Scientist: The target is copper-exporting P-type ATPase A from Enterobacterales: MKKRILLLLALVLIAPRLWAENQKVTIDIKAMTCSLCVISINKALRSTDGVIKAKASLKTHQAEVIVPEGFDNQLLLTAISRTGYSGEIQGVVPAP

The starting antibody Fv, numbered sequentially along each chain, is: VH: QVQLVQSGAEVKKPGSSVKVSCKASGGSFSNSVISWVRQAPGQGLEYLGEVIWFNGFTNYNKKFKGRVTITADKSTSTAYMELSSLRSEDTAVYYCARGDLNDDTLNETSDYWGQGTMVTVSS VL: DVVMTQSPLSLPVTLGQPASISCRSSQSVEDEDGNNYLNWFQQRPGQSPRRLIYKGSNRDSGVPDRFSGSGSGTDFTLKISRVEAEDVGVYYCMQNLDFPTTFGQGTKLEIK

Colleague: Every structure and effect here rests on a model's prediction, not on measurement.

Scientist: Take H:N59E+H:L101I+L:N35W, where H: and L: mark the heavy and light chains and target residues go unprefixed. H:N59 hydrogen-bonds to S47, H:L101 rests against L36 and I39, and L:N35 grazes K55. Is this mutant worth pursuing?

Colleague: No, it is predicted to bind worse, so the start remains our reference. H:E59 keeps the S47 bond and adds a salt bridge to R82, H:I101 touches the same pair as before, and L:W35 finds no lasting partner. These contacts don't explain the loss, and no single swap can be blamed.

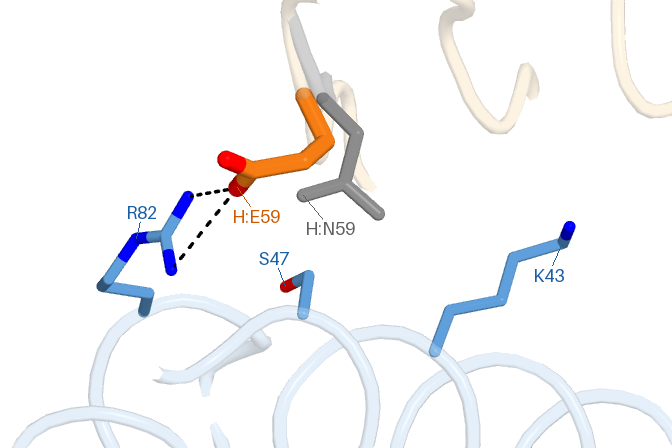
H:N59E beside K43, S47 and R82, with the old side chain gray, the new one orange and target residues blue. Throughout, dashed lines are the polar contacts of just the one model drawn; the discussion ignores those that don't recur across predictions.

Scientist: H:F57 lies against K43, A44, R82 and T83. Quick check on H:F57Q: gain, loss, or wash?

Colleague: A predicted wash, so the reference stands. Glutamine hydrogen-bonds to the side chain and backbone of S40, while H:F54, H:N59 and L:F99 pick up packing. Together these may offset the missing ring.

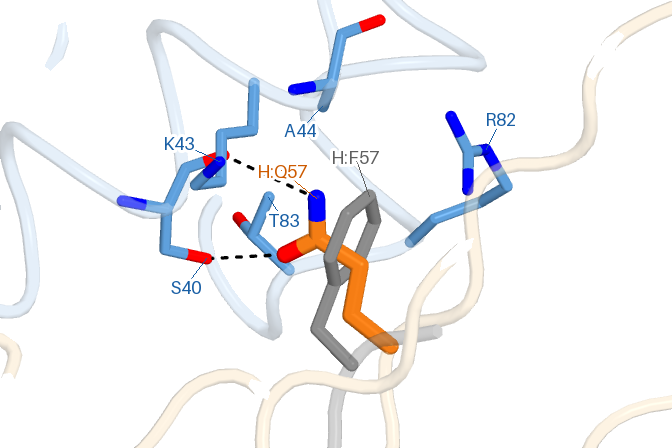
H:F57Q with S40, K43, A44, R82 and T83.

Scientist: H:N55T+H:F57Y+H:N59A changes that same ring and the asparagines bonded to S40 and S47. It would impair recognition of the target. True?

Colleague: True, predicted recognition is far worse, and we drop it. The antibody can't be placed reliably, so there are no new contacts to read. Losing both amides may be the cause, but the swaps aren't separated.

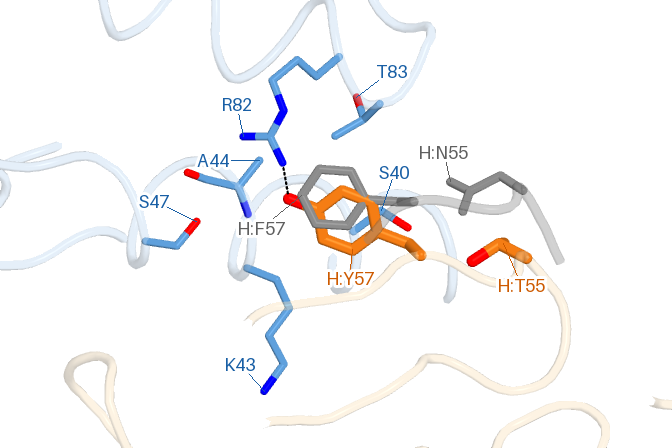
H:F57Y and H:N55T with S40, K43, A44, S47, R82 and T83.

Scientist: H:L106, in CDR-H3, only brushes S35 and I39. Is H:L106G deleterious to binding?

Colleague: No, it is predicted to be neutral, and the reference keeps leucine. Glycine just skims I39, suggesting the larger side chain contributes little.

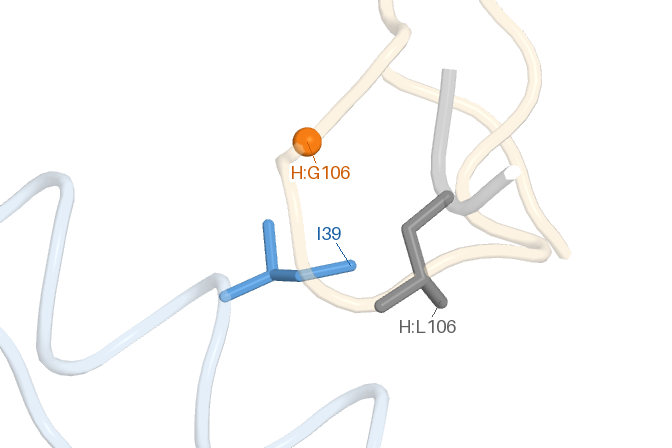
H:L106G near I39, with the old binder laid onto the new pose.

Scientist: L:D98, in CDR-L3, makes glancing contact with R46. L:D98W: keep or toss?

Colleague: Keep; predicted binding improves, and this becomes the reference. Tryptophan spreads over R46, I52 and K53, and H:E108 gains a salt bridge to K43. The benefit could come from the added packing or from removing aspartate.

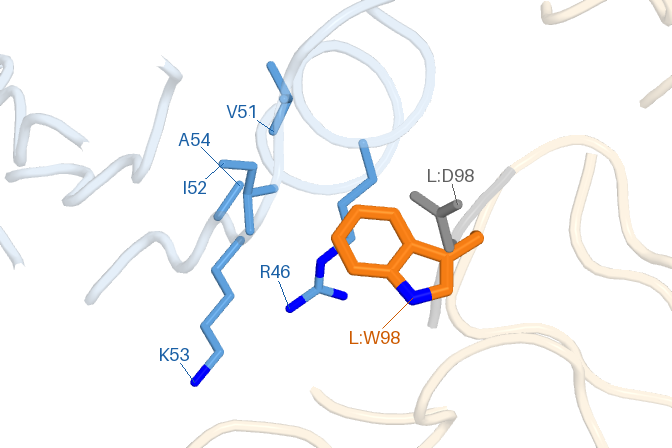
L:D98W with R46, V51, I52, K53 and A54.

Scientist: Would L:W98G, which takes that ring away from R46, I52 and K53, make the binder better?

Colleague: Probably not; modelled binding looks unchanged, and tryptophan stays. Glycine holds no stable contact yet does about as well, so the earlier gain likely owes more to losing aspartate than to adding the ring.

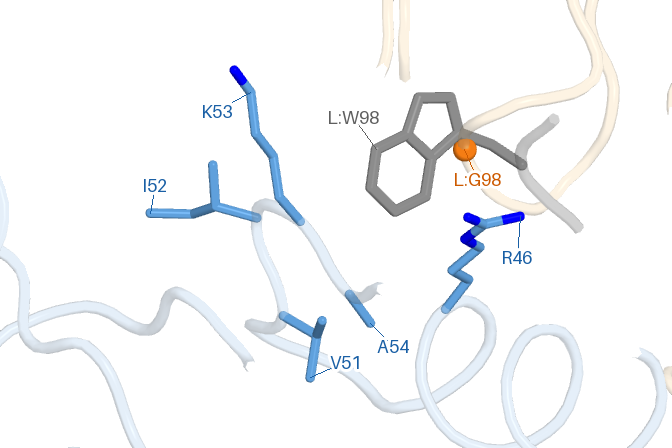
L:W98G with R46, V51, I52, K53 and A54.

Scientist: L:W98K puts lysine in place of the ring on that same patch. Is it worth pursuing?

Colleague: No, it is expected to bind worse, so we retain tryptophan. Lysine hydrogen-bonds to the V51 backbone, but L:L97 loses its packing against R46. Positive charge may sit poorly near R46 and K53. Since aspartate also trails tryptophan, partly burying either charge could be costly.

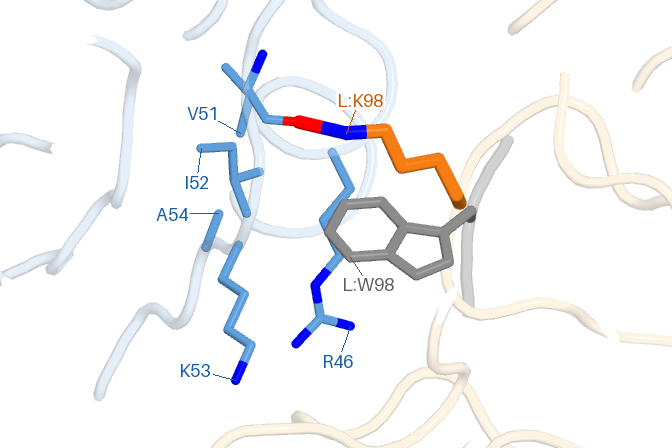
L:W98K with R46, V51, I52, K53 and A54.

Scientist: Next door, L:F99 leans on S47. L:F99M: gain, loss, or wash?

Colleague: A predicted loss, leaving the reference as it is. Methionine still reaches S47, but the hydrogen bond from H:N59 to that serine disappears. The flexible side chain may disturb this shared contact.

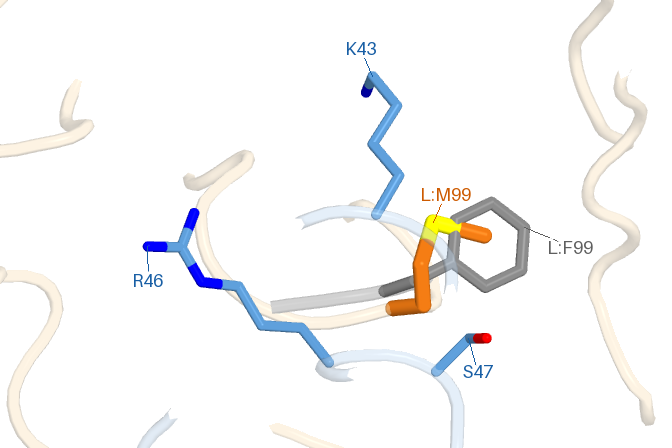
L:F99M with K43, R46 and S47.

Scientist: H:E50, in CDR-H2, sits against K43 and forms a salt bridge with it. H:E50W would impair recognition. True?

Colleague: True, and severely, by the prediction, so glutamate stays. No dependable binding arrangement emerges. Tryptophan removes the lysine's charge partner and probably crowds the site as well.

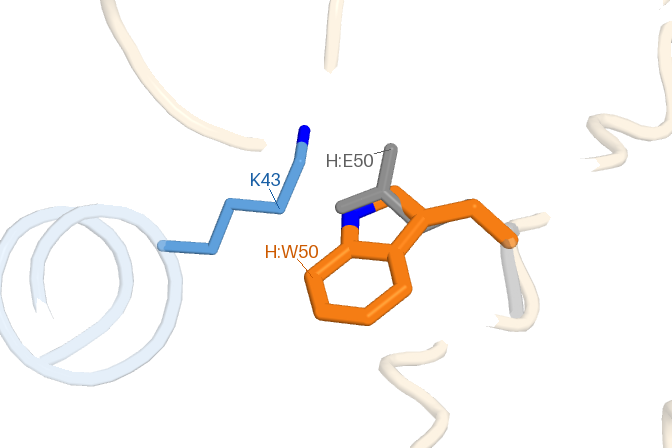
H:E50W near K43, with the mutant laid onto the earlier design's pose.

Scientist: H:D103, in CDR-H3, has no consistent contact with the target. Is H:D103P deleterious?

Colleague: No, it is predicted to be advantageous and joins the reference. The backbone there now hydrogen-bonds to S35, and L:E32 settles against K53, though H:E108 loses its packing with K43. Proline restricts backbone motion, which may hold the loop in a suitable shape.

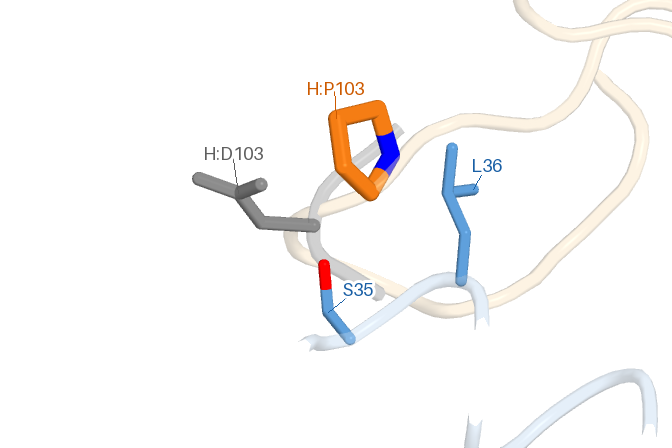
H:D103P with S35 and L36.

Scientist: Now H:F54 touches L36 and C37, H:N55 bonds to S40, and H:L106 lies along S35, V38 and I39. H:F54Y+H:N55D+H:L106F: keep or toss?

Colleague: Toss; computed binding worsens. H:Y54 touches C34 and L36, H:D55 keeps the S40 bond, and H:F106 keeps leucine's partners. Contacts even appear elsewhere, so they offer no clear explanation. Burying a new hydroxyl or charge might cost something, but no swap is isolated.

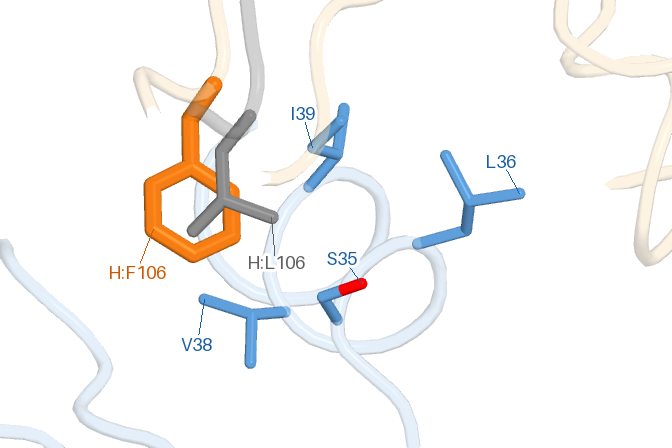
H:L106F with S35, L36, V38 and I39.

Scientist: H:I52, in CDR-H2, nestles against S40 and K43. Would H:I52L make the binder better?

Colleague: Probably, yes. Predicted binding improves, making this the reference. Leucine touches the same two residues, so the contacts don't say why. Branching farther from the backbone may fit the target's helix more comfortably.

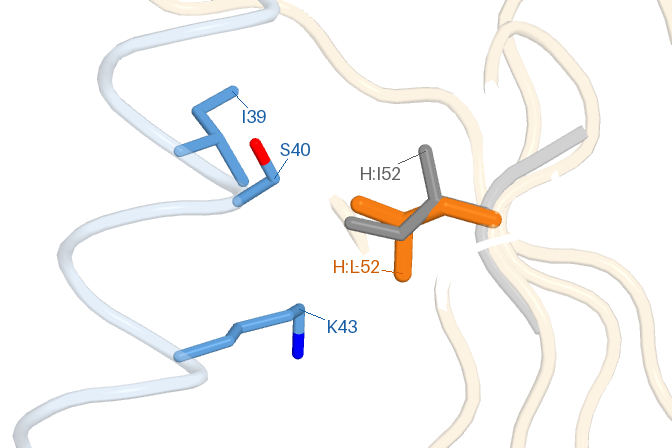
H:I52L with I39, S40 and K43.

Scientist: L:E32, in CDR-L1, rests on K53 and K55 in a target strand. Is L:E32D worth pursuing?

Colleague: Not for binding, which is predicted to be about unchanged, so glutamate remains. The shorter aspartate forms a salt bridge with K53. Either acid seems to suit this basic patch.

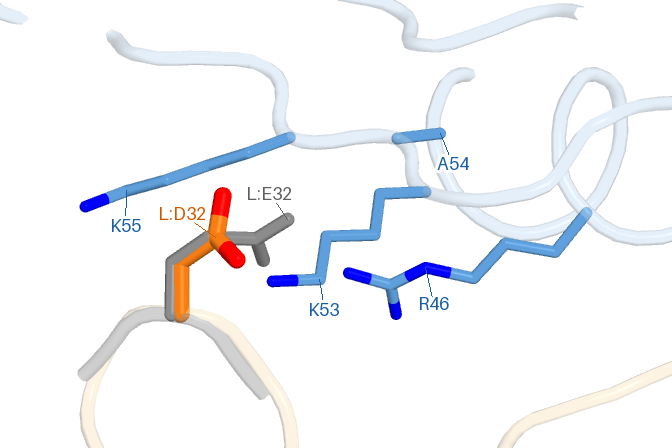
L:E32D with R46, K53, A54 and K55.

Scientist: In the current reference, H:L106 has no persistent target contact. H:L106G on this background: gain, loss, or wash?

Colleague: A wash in the prediction, and it isn't adopted. Glycine again only grazes I39, so leucine still looks dispensable.

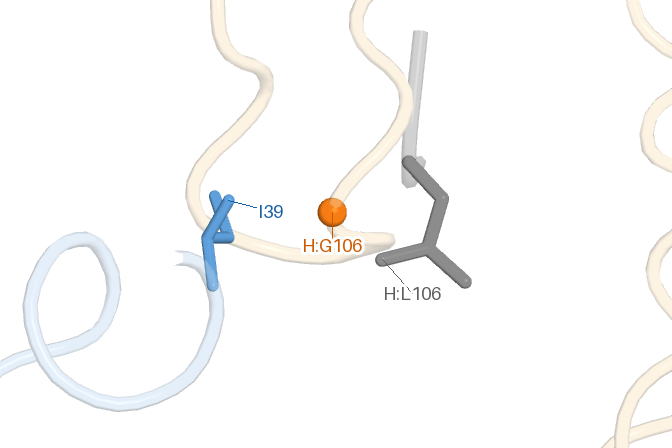
H:L106G near I39.

Scientist: Consider H:W53V+H:L106G+L:F99G. Neither heavy-chain residue holds on to the target, while L:F99 rests on S47. This would impair recognition. True?

Colleague: Not true; predicted recognition improves, and all three enter the reference. H:V53 has no stable contact, H:G106 brushes S35, L36 and I39, and L:G99 forms a backbone-to-backbone hydrogen bond with R46. The H:D104 backbone also bonds to S35, and H:F57 reaches S40. Glycine at L:99 may allow a closer approach than phenylalanine or methionine does. H:L106G alone is neutral, which points toward the other two swaps or the combination.

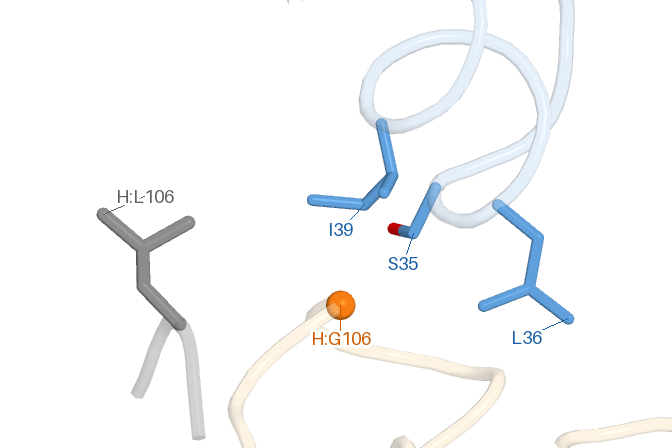
H:L106G with S35, L36 and I39, with the old binder laid onto the new pose.

Scientist: Which design ranks best overall?

Colleague: The one carrying H:I52L+H:W53V+H:D103P+H:L106G+L:D98W+L:F99G. It has a confidently modelled interface and is predicted to bind far better than the start: VH: QVQLVQSGAEVKKPGSSVKVSCKASGGSFSNSVISWVRQAPGQGLEYLGEVLVFNGFTNYNKKFKGRVTITADKSTSTAYMELSSLRSEDTAVYYCARGDLNPDTGNETSDYWGQGTMVTVSS VL: DVVMTQSPLSLPVTLGQPASISCRSSQSVEDEDGNNYLNWFQQRPGQSPRRLIYKGSNRDSGVPDRFSGSGSGTDFTLKISRVEAEDVGVYYCMQNLWGPTTFGQGTKLEIK

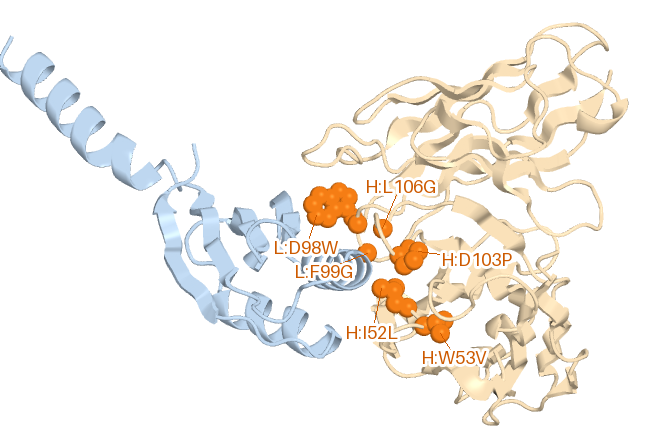
The final complex, with the target pale blue, the binder pale orange and side chains that differ from the start as orange spheres.

Scientist: So what does this target want from a binder?

Colleague: The predictions favor acids facing its basic residues: H:E50 at K43, with L:E32 and L:D33 at R46 and K55. Conversely, H:K62 pairs with D49. The helical surface from L36 to A44 takes hydrophobic side chains at H:52, H:54, H:57 and H:101, with leucine preferred to isoleucine at H:52 and glutamine tolerated at H:57. H:N55 and H:N59 supply hydrogen bonds to S40 and S47, and every mutant changing them fares worse, though always alongside other swaps.

They also favor loops whose backbones reach S35 and R46, with proline at H:103 and, on the evidence of one combined mutant, glycine at L:99. Tryptophan or glycine serves at L:98, and H:106 needs no bulk. They argue against tryptophan at H:50, aspartate or lysine at L:98, and methionine at L:99.